# Side-chain swaps in a minibinder for a MarR-family regulator

The target is a MarR-family DNA-binding transcriptional regulator from Actinomycetes.

Target sequence: MSIKGDVMDESSSPSLLYAVKQVEQVVRARLDAVLRPHGATALQYTALTVLQHRDGMSSAELARNAFVRPQSMADLVSALESRRLVVRVKDAADRKRINVMLTDEGRAFLSACEAEVADLERTMLRDLTDHQVKVLRSALNSCRRSLA

Starting binder: PPPSEEFIAFLKRNHGSFGLGDFLLFLQFEEFQRERAREAETEEEREEAERELRAARTVFLDALEAAE

Computed backbone of the complex, before any changes:
């Protein structure tokens, strides 16, 4: 679907609306590229993030906290375990309970992806001074509030 | 306590420290609420899903602002 038609308005400088859209598109493409080389889905990453915040959940608890249907979470946990990013471990206090736990490999995977995102942001801002970055952040937040 | 309320409270407590995983979790929350609204059998269920979605969006955007 074309929001703006076929061409930009050639009679003036590009509008800031268009500039924001262009930056967003490039950022999105680069974020997608962070996960793709690792062979991970966004849902797999989301499940790992929930465990990073609170390790040791049953598959059902993980599904609820990741906002994923239980059957979908069971499949995700199996996939993560096959890649050694999580393990299933019997609970020390309740032997009938099986907890999904992050492995060191799972934590390293999350750290590597976060490092790539931090590097992406550093690249995006590399030609800006600290002052310009502060102004940019404030201006973007003001624009968001005005349009909310 | 419902996971959606805990997630919204988490957003309020942790603004300024969001990473890629928190953003992806927010997107999953949005999809969950949109499906809930789409599948709702009553107007009350649909309105609740939409209300929670709006609340989380508001808090998430405010958290991005606070991240400096």
């Amino acid at each position: 679907m074309s929001i703006k038609g076929d061409v930009m308005d050639e009679s003036s400088s590009p509008s800031l609306l268009y500039a924001v859209k262009q930056v967003e598109q490039v950022v999105r493409a680069r974020l997608d590229a962070v996960l793709r080389p690792h062979g991970a889905t966004a849902l797999q990453y989301t499940a790992l993030t929930v465990l990073q915040h609170r390790d040791g959940m049953s598959s059902a608890e993980l599904a609820r906290n990741a906002f994923v249907r239980p059957q979908s979470m069971a499949d995700l946990v199996s996939a993560l375990e096959s890649r050694r990013l999580v393990v299933r471990v019997k609970d020390a206090a309740d032997r009938k309970r099986i907890n999904v736990m992050l492995t060191d490999e799972g934590r390293a995977f999350l750290s590597a992806c976060e490092a790539e995102v931090a590097d992406l942001e550093r690249t995006m801002l590399r030609d800006l001074t600290d002052h310009q970055v502060k102004v940019l952040r404030s201006a973007l937040n003001s624009c968001r509030r005005s349009l909310a | 306590p419902p996971p959606s309320e805990e997630f919204i409270a988490f957003l309020k407590r942790n603004h300024g420290s969001f990473g890629l995983g928190d953003f992806l979790l927010f997107l999953q929350f949005e999809e969950f609420q949109r499906e809930r609204a789409r599948e709702a059998e009553t107007e009350e269920e649909r309105e609740e899903a939409e209300r929670e979605l709006r609340a989380a969006r508001t808090v998430f955007l405010d958290a991005l602002e606070a991240a400096e």

Every structure and verdict here comes from computation, and no affinity has been measured.

## Binder helices 2 and 3

The first candidate makes the swap Q28L in helix 2 of the parent, the best design so far. This parent has no reliable placement on the target, so Q28 has no known partners. Does the swap hurt or help predicted binding?

Result: It hurts. The candidate cannot be placed reliably either, so contacts offer no explanation.

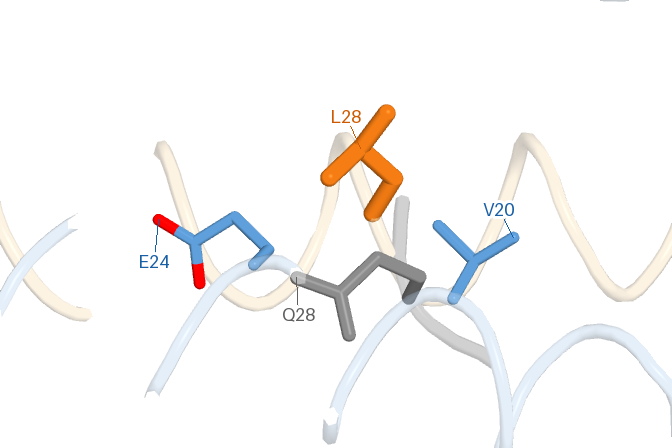
Q28L near target V20 and E24, with the old binder overlaid on the new pose, the old side chain gray, the new one orange and target residues blue. In every panel, a dashed line is a polar contact in that particular model; the text goes by what most predictions agree on, which may be fewer bonds.

L25Q in helix 2 comes together with E65P in helix 3, and neither old residue has an assignable contact. Where should this candidate rank against the parent in predicted binding?

Result: Below it, with the placement still uncertain. Proline tends to disrupt helices, but neither swap can be singled out.

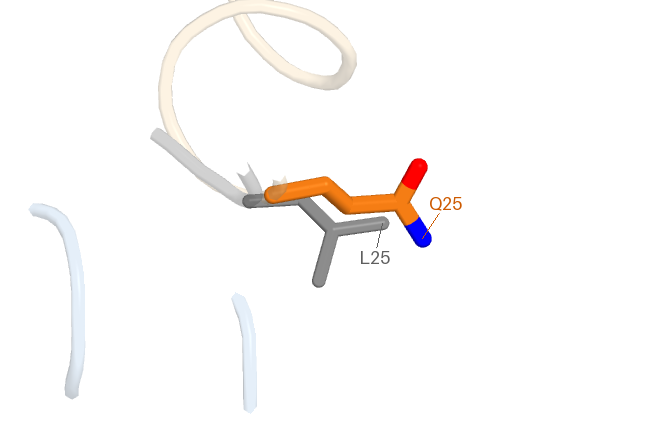
L25Q, with the old binder overlaid on the new pose and no target residue near enough to draw.

E39R reverses a charge in helix 2, again at a position with no known partner. Is its predicted effect helpful, harmful or neutral?

Result: Harmful. Without a trustworthy model of the complex, the cause stays open.

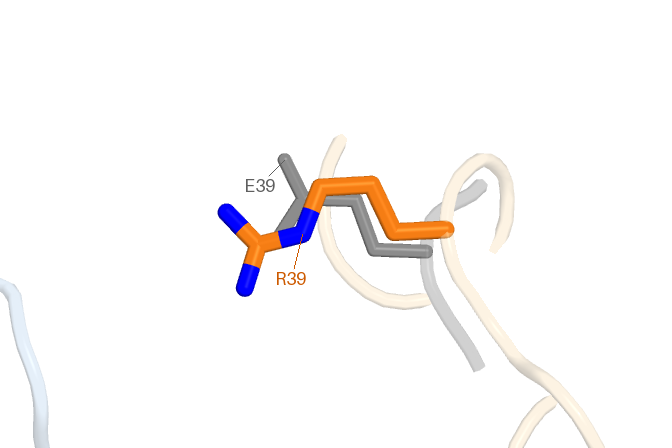
E39R, with the old binder overlaid on the new pose and no target residue within drawing range.

L61F puts an aromatic ring in helix 3, replacing a leucine whose contacts are unknown. Is it tolerated without loss of predicted affinity?

Result: Yes, and predicted affinity improves greatly. The binder now has a credible pose, with F61 lying against target R144. A flat ring suits arginine's long chain and planar charged tip, which may help settle the complex. This candidate becomes the parent.

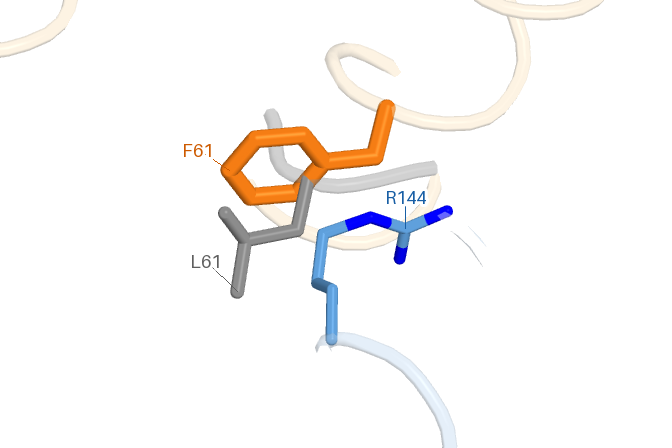
L61F beside target R144.

D22E lengthens an acidic side chain in helix 2 that hydrogen-bonds to target H53. Is predicted binding tighter or looser?

Result: Neither, really. E22 keeps the bond but also comes close to the like charge of target E114, so the extra reach brings no evident advantage. The parent keeps D22.

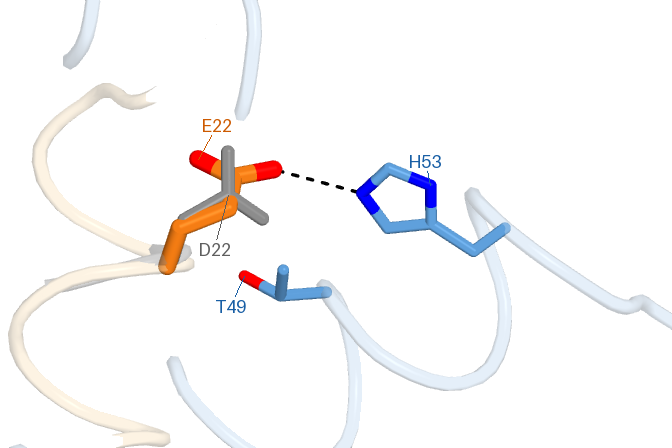
D22E with target T49 and H53.

L27E adds a negative charge to helix 2, where the leucine makes no lasting contact with the target. Does it reduce predicted affinity?

Result: No, it raises it. E27 forms a salt bridge with target R28, and that pairing at a previously idle position probably explains the gain. E27 is carried forward.

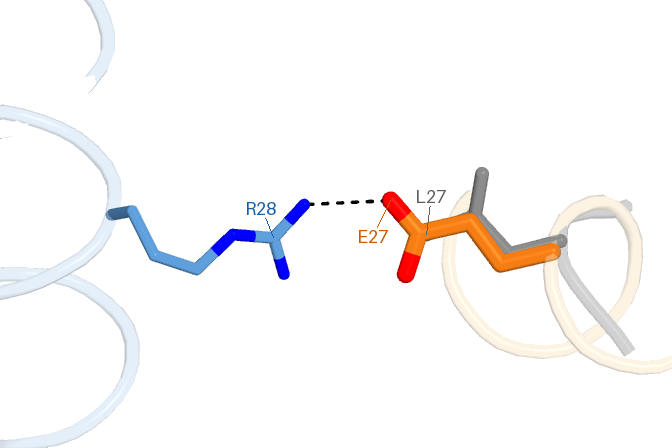
L27E beside target R28.

F61L restores leucine in helix 3, removing the ring that rests on target R144. With E27 present, does this hurt or help predicted binding?

Result: It hurts. L61 touches R144 and also target A148, yet reaching another residue apparently cannot replace a broad aromatic face against the arginine. F61 stays.

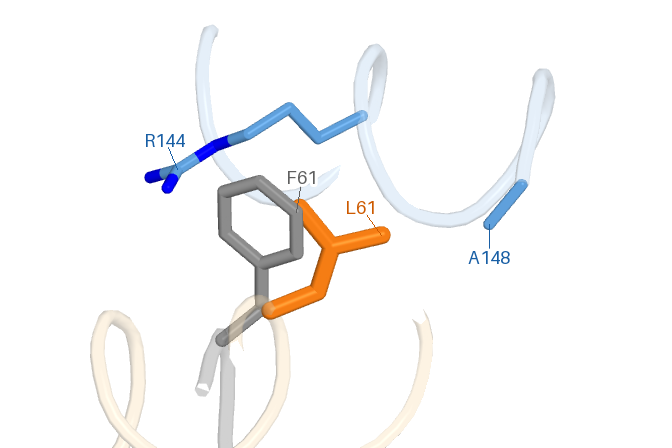
F61L with target R144 and A148.

## The binder's ends and the area around target F67

P3Q replaces a proline at the start of helix 1 that leans on target R64. How should it rank against the parent in predicted binding?

Result: About level. Q3 keeps that contact, hydrogen-bonds to the R64 backbone and reaches target F67. These additions bring no clear benefit, perhaps because proline's rigidity is lost. P3 is retained.

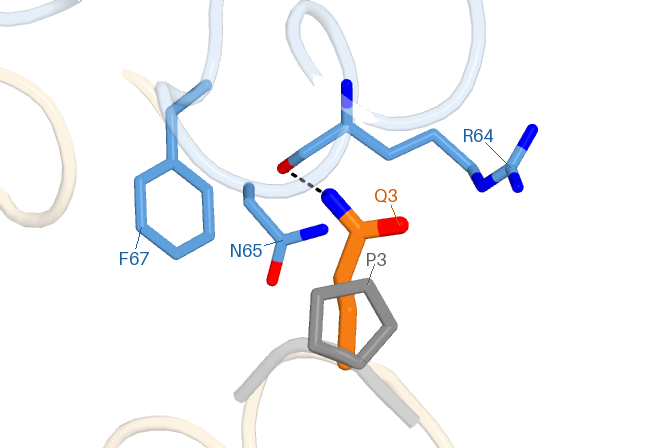
P3Q with target R64, N65 and F67.

K12E in helix 1 is paired with E68Q at the binder's C-terminus. K12 has no regular partner on the target, while E68 lies against target R137 in a salt bridge. Is the pair helpful, harmful or neutral for predicted binding?

Result: Helpful, although the contacts do not show why. E12 stays clear of the target and Q68 only grazes R137. Binder P3 also leaves target R64, and binder D22 loses its bond to target H53. A more negative helix 1 might suit the arginine-rich target, but neither swap is tested alone. Both enter the parent.

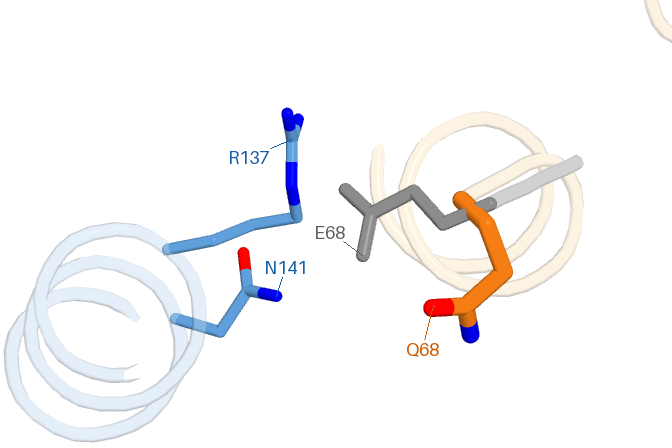
E68Q with target R137 and N141.

Q28V changes a helix 2 glutamine that now nestles against target L43 and F67 and hydrogen-bonds to the F67 backbone. Is predicted affinity preserved?

Result: No, it falls steeply, and the binder no longer has a dependable pose. Valine is shorter and cannot make the side-chain hydrogen bond. Leucine also fared worse here in the starting design, which suggests that the amide matters. Q28 stays.

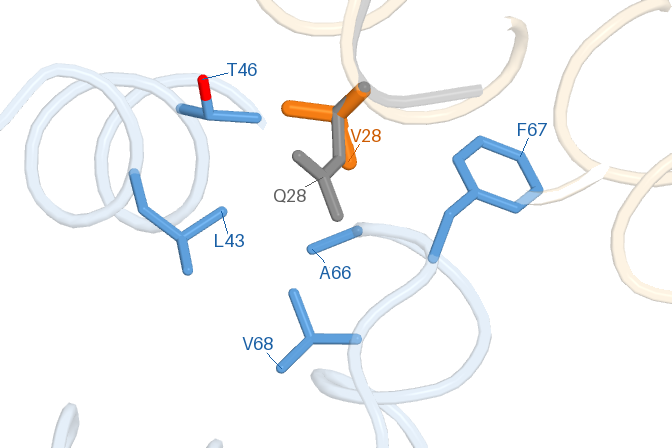
Q28V overlaid on the parent's pose, with target L43, T46, A66, F67 and V68.

S17N alters the loop between binder helices 1 and 2, where serine has no persistent target contact. Is predicted binding tighter or looser?

Result: Essentially unchanged. N17 also stays out of the interface, so one small polar residue seems to serve as well as the other. The parent keeps S17.

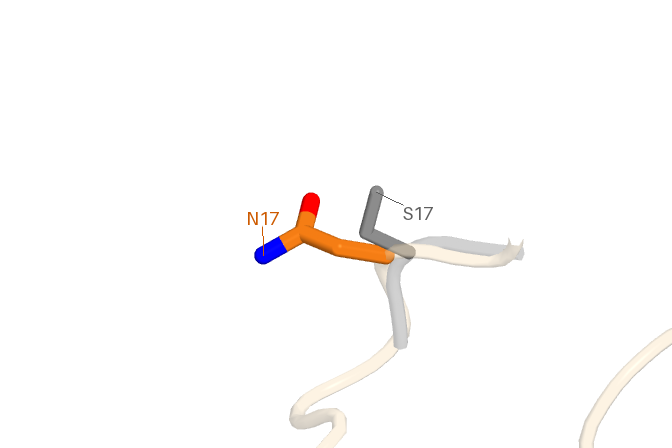
S17N, with no target residue close enough to show.

F7A removes a helix 1 ring that sits against target F67. Does it reduce predicted affinity?

Result: Yes, sharply. A7 still touches F67, but a methyl group covers little of an aromatic ring. The likely cost is lost hydrophobic burial, so F7 remains.

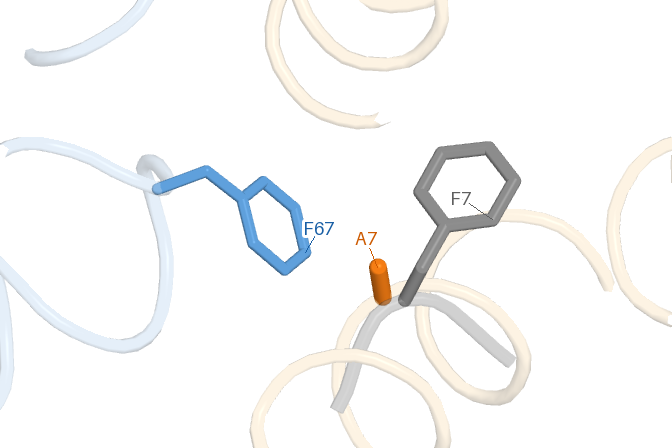
F7A beside target F67.

F10I in helix 1 accompanies F32M in helix 2. F10 rests on target H53, and F32 on target F67. Does the pair hurt or help predicted binding?

Result: It hurts. I10 meets target N65 and F67 instead of H53, M32 keeps the F67 contact, and binder P3 loses its own contact with F67. Either missing ring could be responsible, and neither swap is kept.

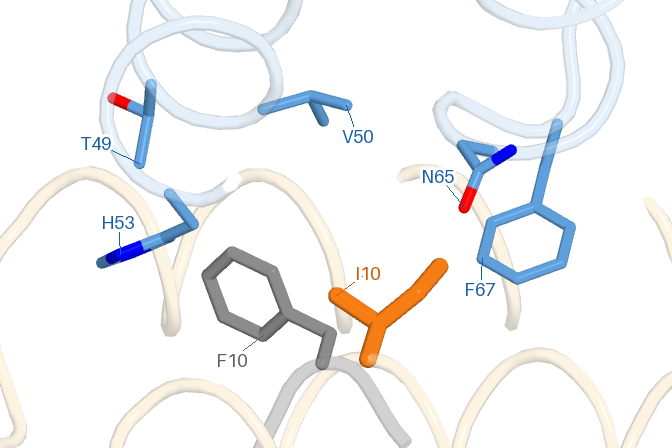
F10I with target T49, V50, H53, N65 and F67.

F29Y adds a hydroxyl to another helix 2 ring that touches target F67. Where should it rank against the parent in predicted binding?

Result: Below it. Y29 has the same partner, so the contacts do not account for the drop. The hydroxyl may be poorly accommodated in these nonpolar surroundings. F29 stays.

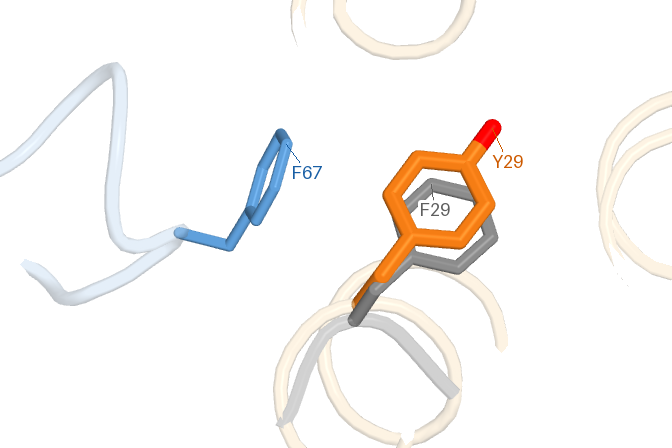
F29Y beside target F67.

## Around target Y45, N141, H53 and F67

G21L adds a side chain early in helix 2, where glycine just brushes target Y45, T49 and E114. Is the predicted effect helpful, harmful or neutral?

Result: Very harmful. L21 presses on Y45 and T49, but binder L20 loses its backbone hydrogen bond to target E114, and binder L24 loses contact with target A42. The bulk probably wedges the helix away from a surface that glycine lets it approach. G21 is retained.

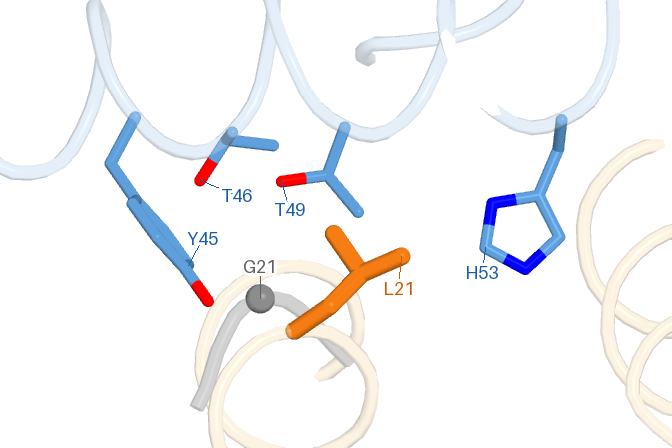
G21L with target Y45, T46, T49 and H53.

E65T shortens and neutralizes a helix 3 residue that lies against target N141 and forms salt bridges with target R144 and R145. Is it tolerated without loss of predicted affinity?

Result: No, predicted affinity drops. T65 touches and hydrogen-bonds to N141, but the salt bridges are gone, which is the likely cause. Binder P3 shifts from target F67 to R64, and binder D22 regains its bond to target H53, without making up the loss. E65 stays.

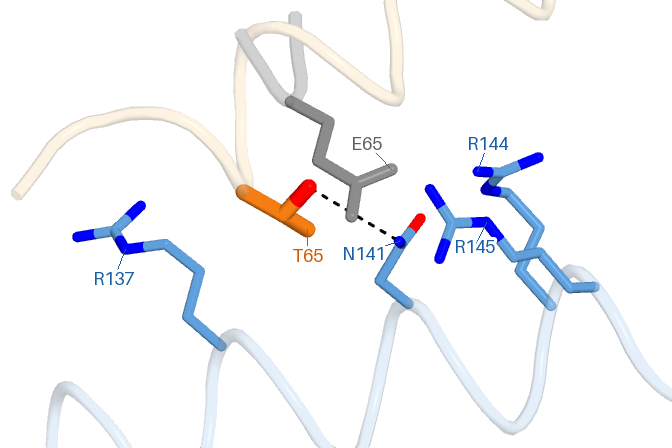
E65T with target R137, N141, R144 and R145.

E6I and F10S change helix 1 together. In the parent, E6 touches target F67 and F10 touches target H53. Is predicted binding tighter or looser?

Result: Looser. I6 moves to target R54, M57 and N65, while S10 touches and hydrogen-bonds to H53. Binder D22 also bonds to H53, but binder E39 loses its salt bridge with target R69. The binder seems to sit differently, though the blame cannot be divided between the swaps. Both are dropped.

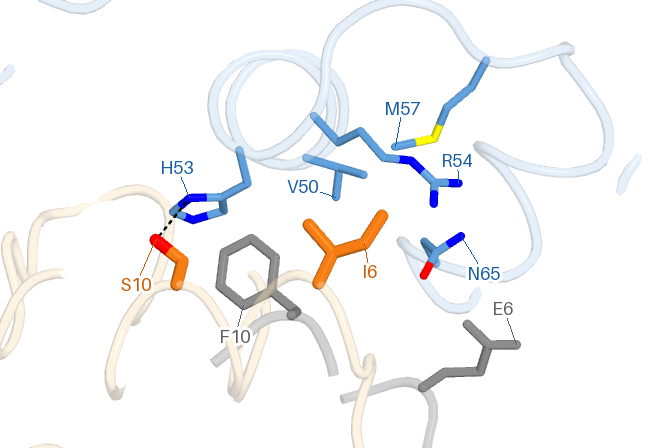
E6I and F10S, with the old binder overlaid on the new pose, near target V50, H53, R54, M57 and N65.

F7M puts a flexible, sulfur-containing chain in place of the helix 1 ring against target F67. Does it reduce predicted affinity?

Result: No, it leaves it about the same. M7 maintains the contact. Set beside the large loss with alanine, this suggests that position 7 needs hydrophobic bulk but not necessarily a ring. The parent keeps F7.

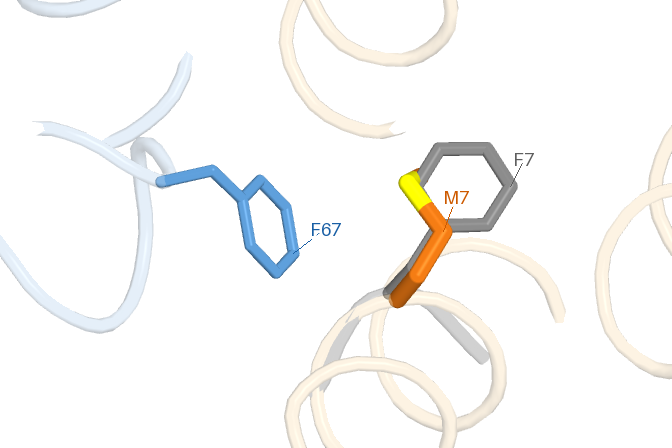
F7M beside target F67.

F29V puts a small, branched side chain in helix 2, where phenylalanine meets target F67. Does it hurt or help predicted binding?

Result: It hurts. V29 still reaches F67, and binder F10 gains a contact with target V50. Since tyrosine also fares worse, the site appears to prefer a side chain that is both large and wholly nonpolar. F29 stays.

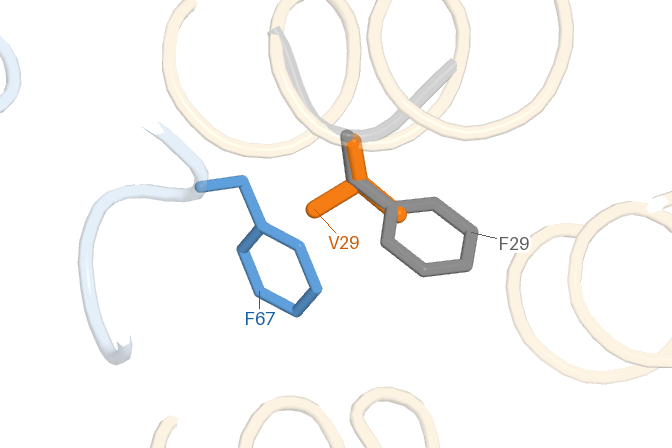
F29V beside target F67.

## What the target wants from a binder

The best design carries K12E, L27E, L61F and E68Q. It has a confidently modelled interface and ranks far above the start in predicted binding.

Final binder: PPPSEEFIAFLERNHGSFGLGDFLLFEQFEEFQRERAREAETEEEREEAERELRAARTVFFDALEAAQ

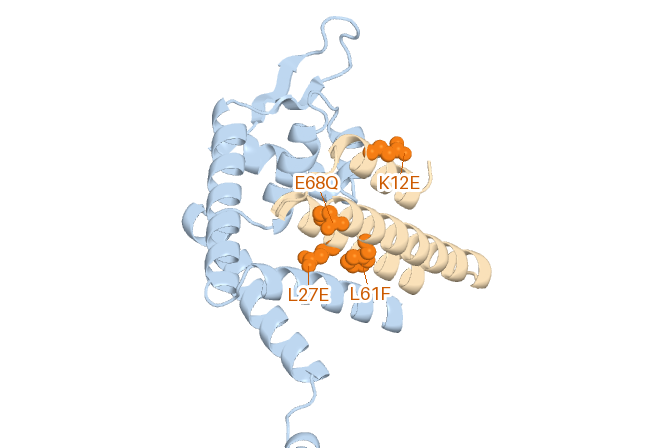
The final complex, with the target pale blue, the binder pale orange and side chains that differ from the start shown as orange spheres.

The predictions favor a hydrophobic cluster around target F67. Binder position 7 needs bulk, from phenylalanine or methionine, and position 29 does best with phenylalanine. Binder Q28 adds a hydrogen bond to the F67 backbone. Binder L25 and F32 also surround F67, and F10 rests on target H53, though these are only ever changed in paired swaps.

Near target Y45, the predictions favor glycine at binder position 21, which appears to let L20 and L24 sit close. The target's arginines call for an aromatic ring at binder position 61 against R144, and for glutamates at 27, facing R28, and at 65, facing R144 and R145. Binder E39 pairs with target R69 in the final model.

The predictions argue against bulk at binder position 21, a nonpolar replacement for Q28, a tiny residue at 7, a smaller or more polar one at 29, and loss of the ring at 61 or the charge at 65. Extra contacts alone are a poor guide, since several candidates gain them with no improvement in predicted binding.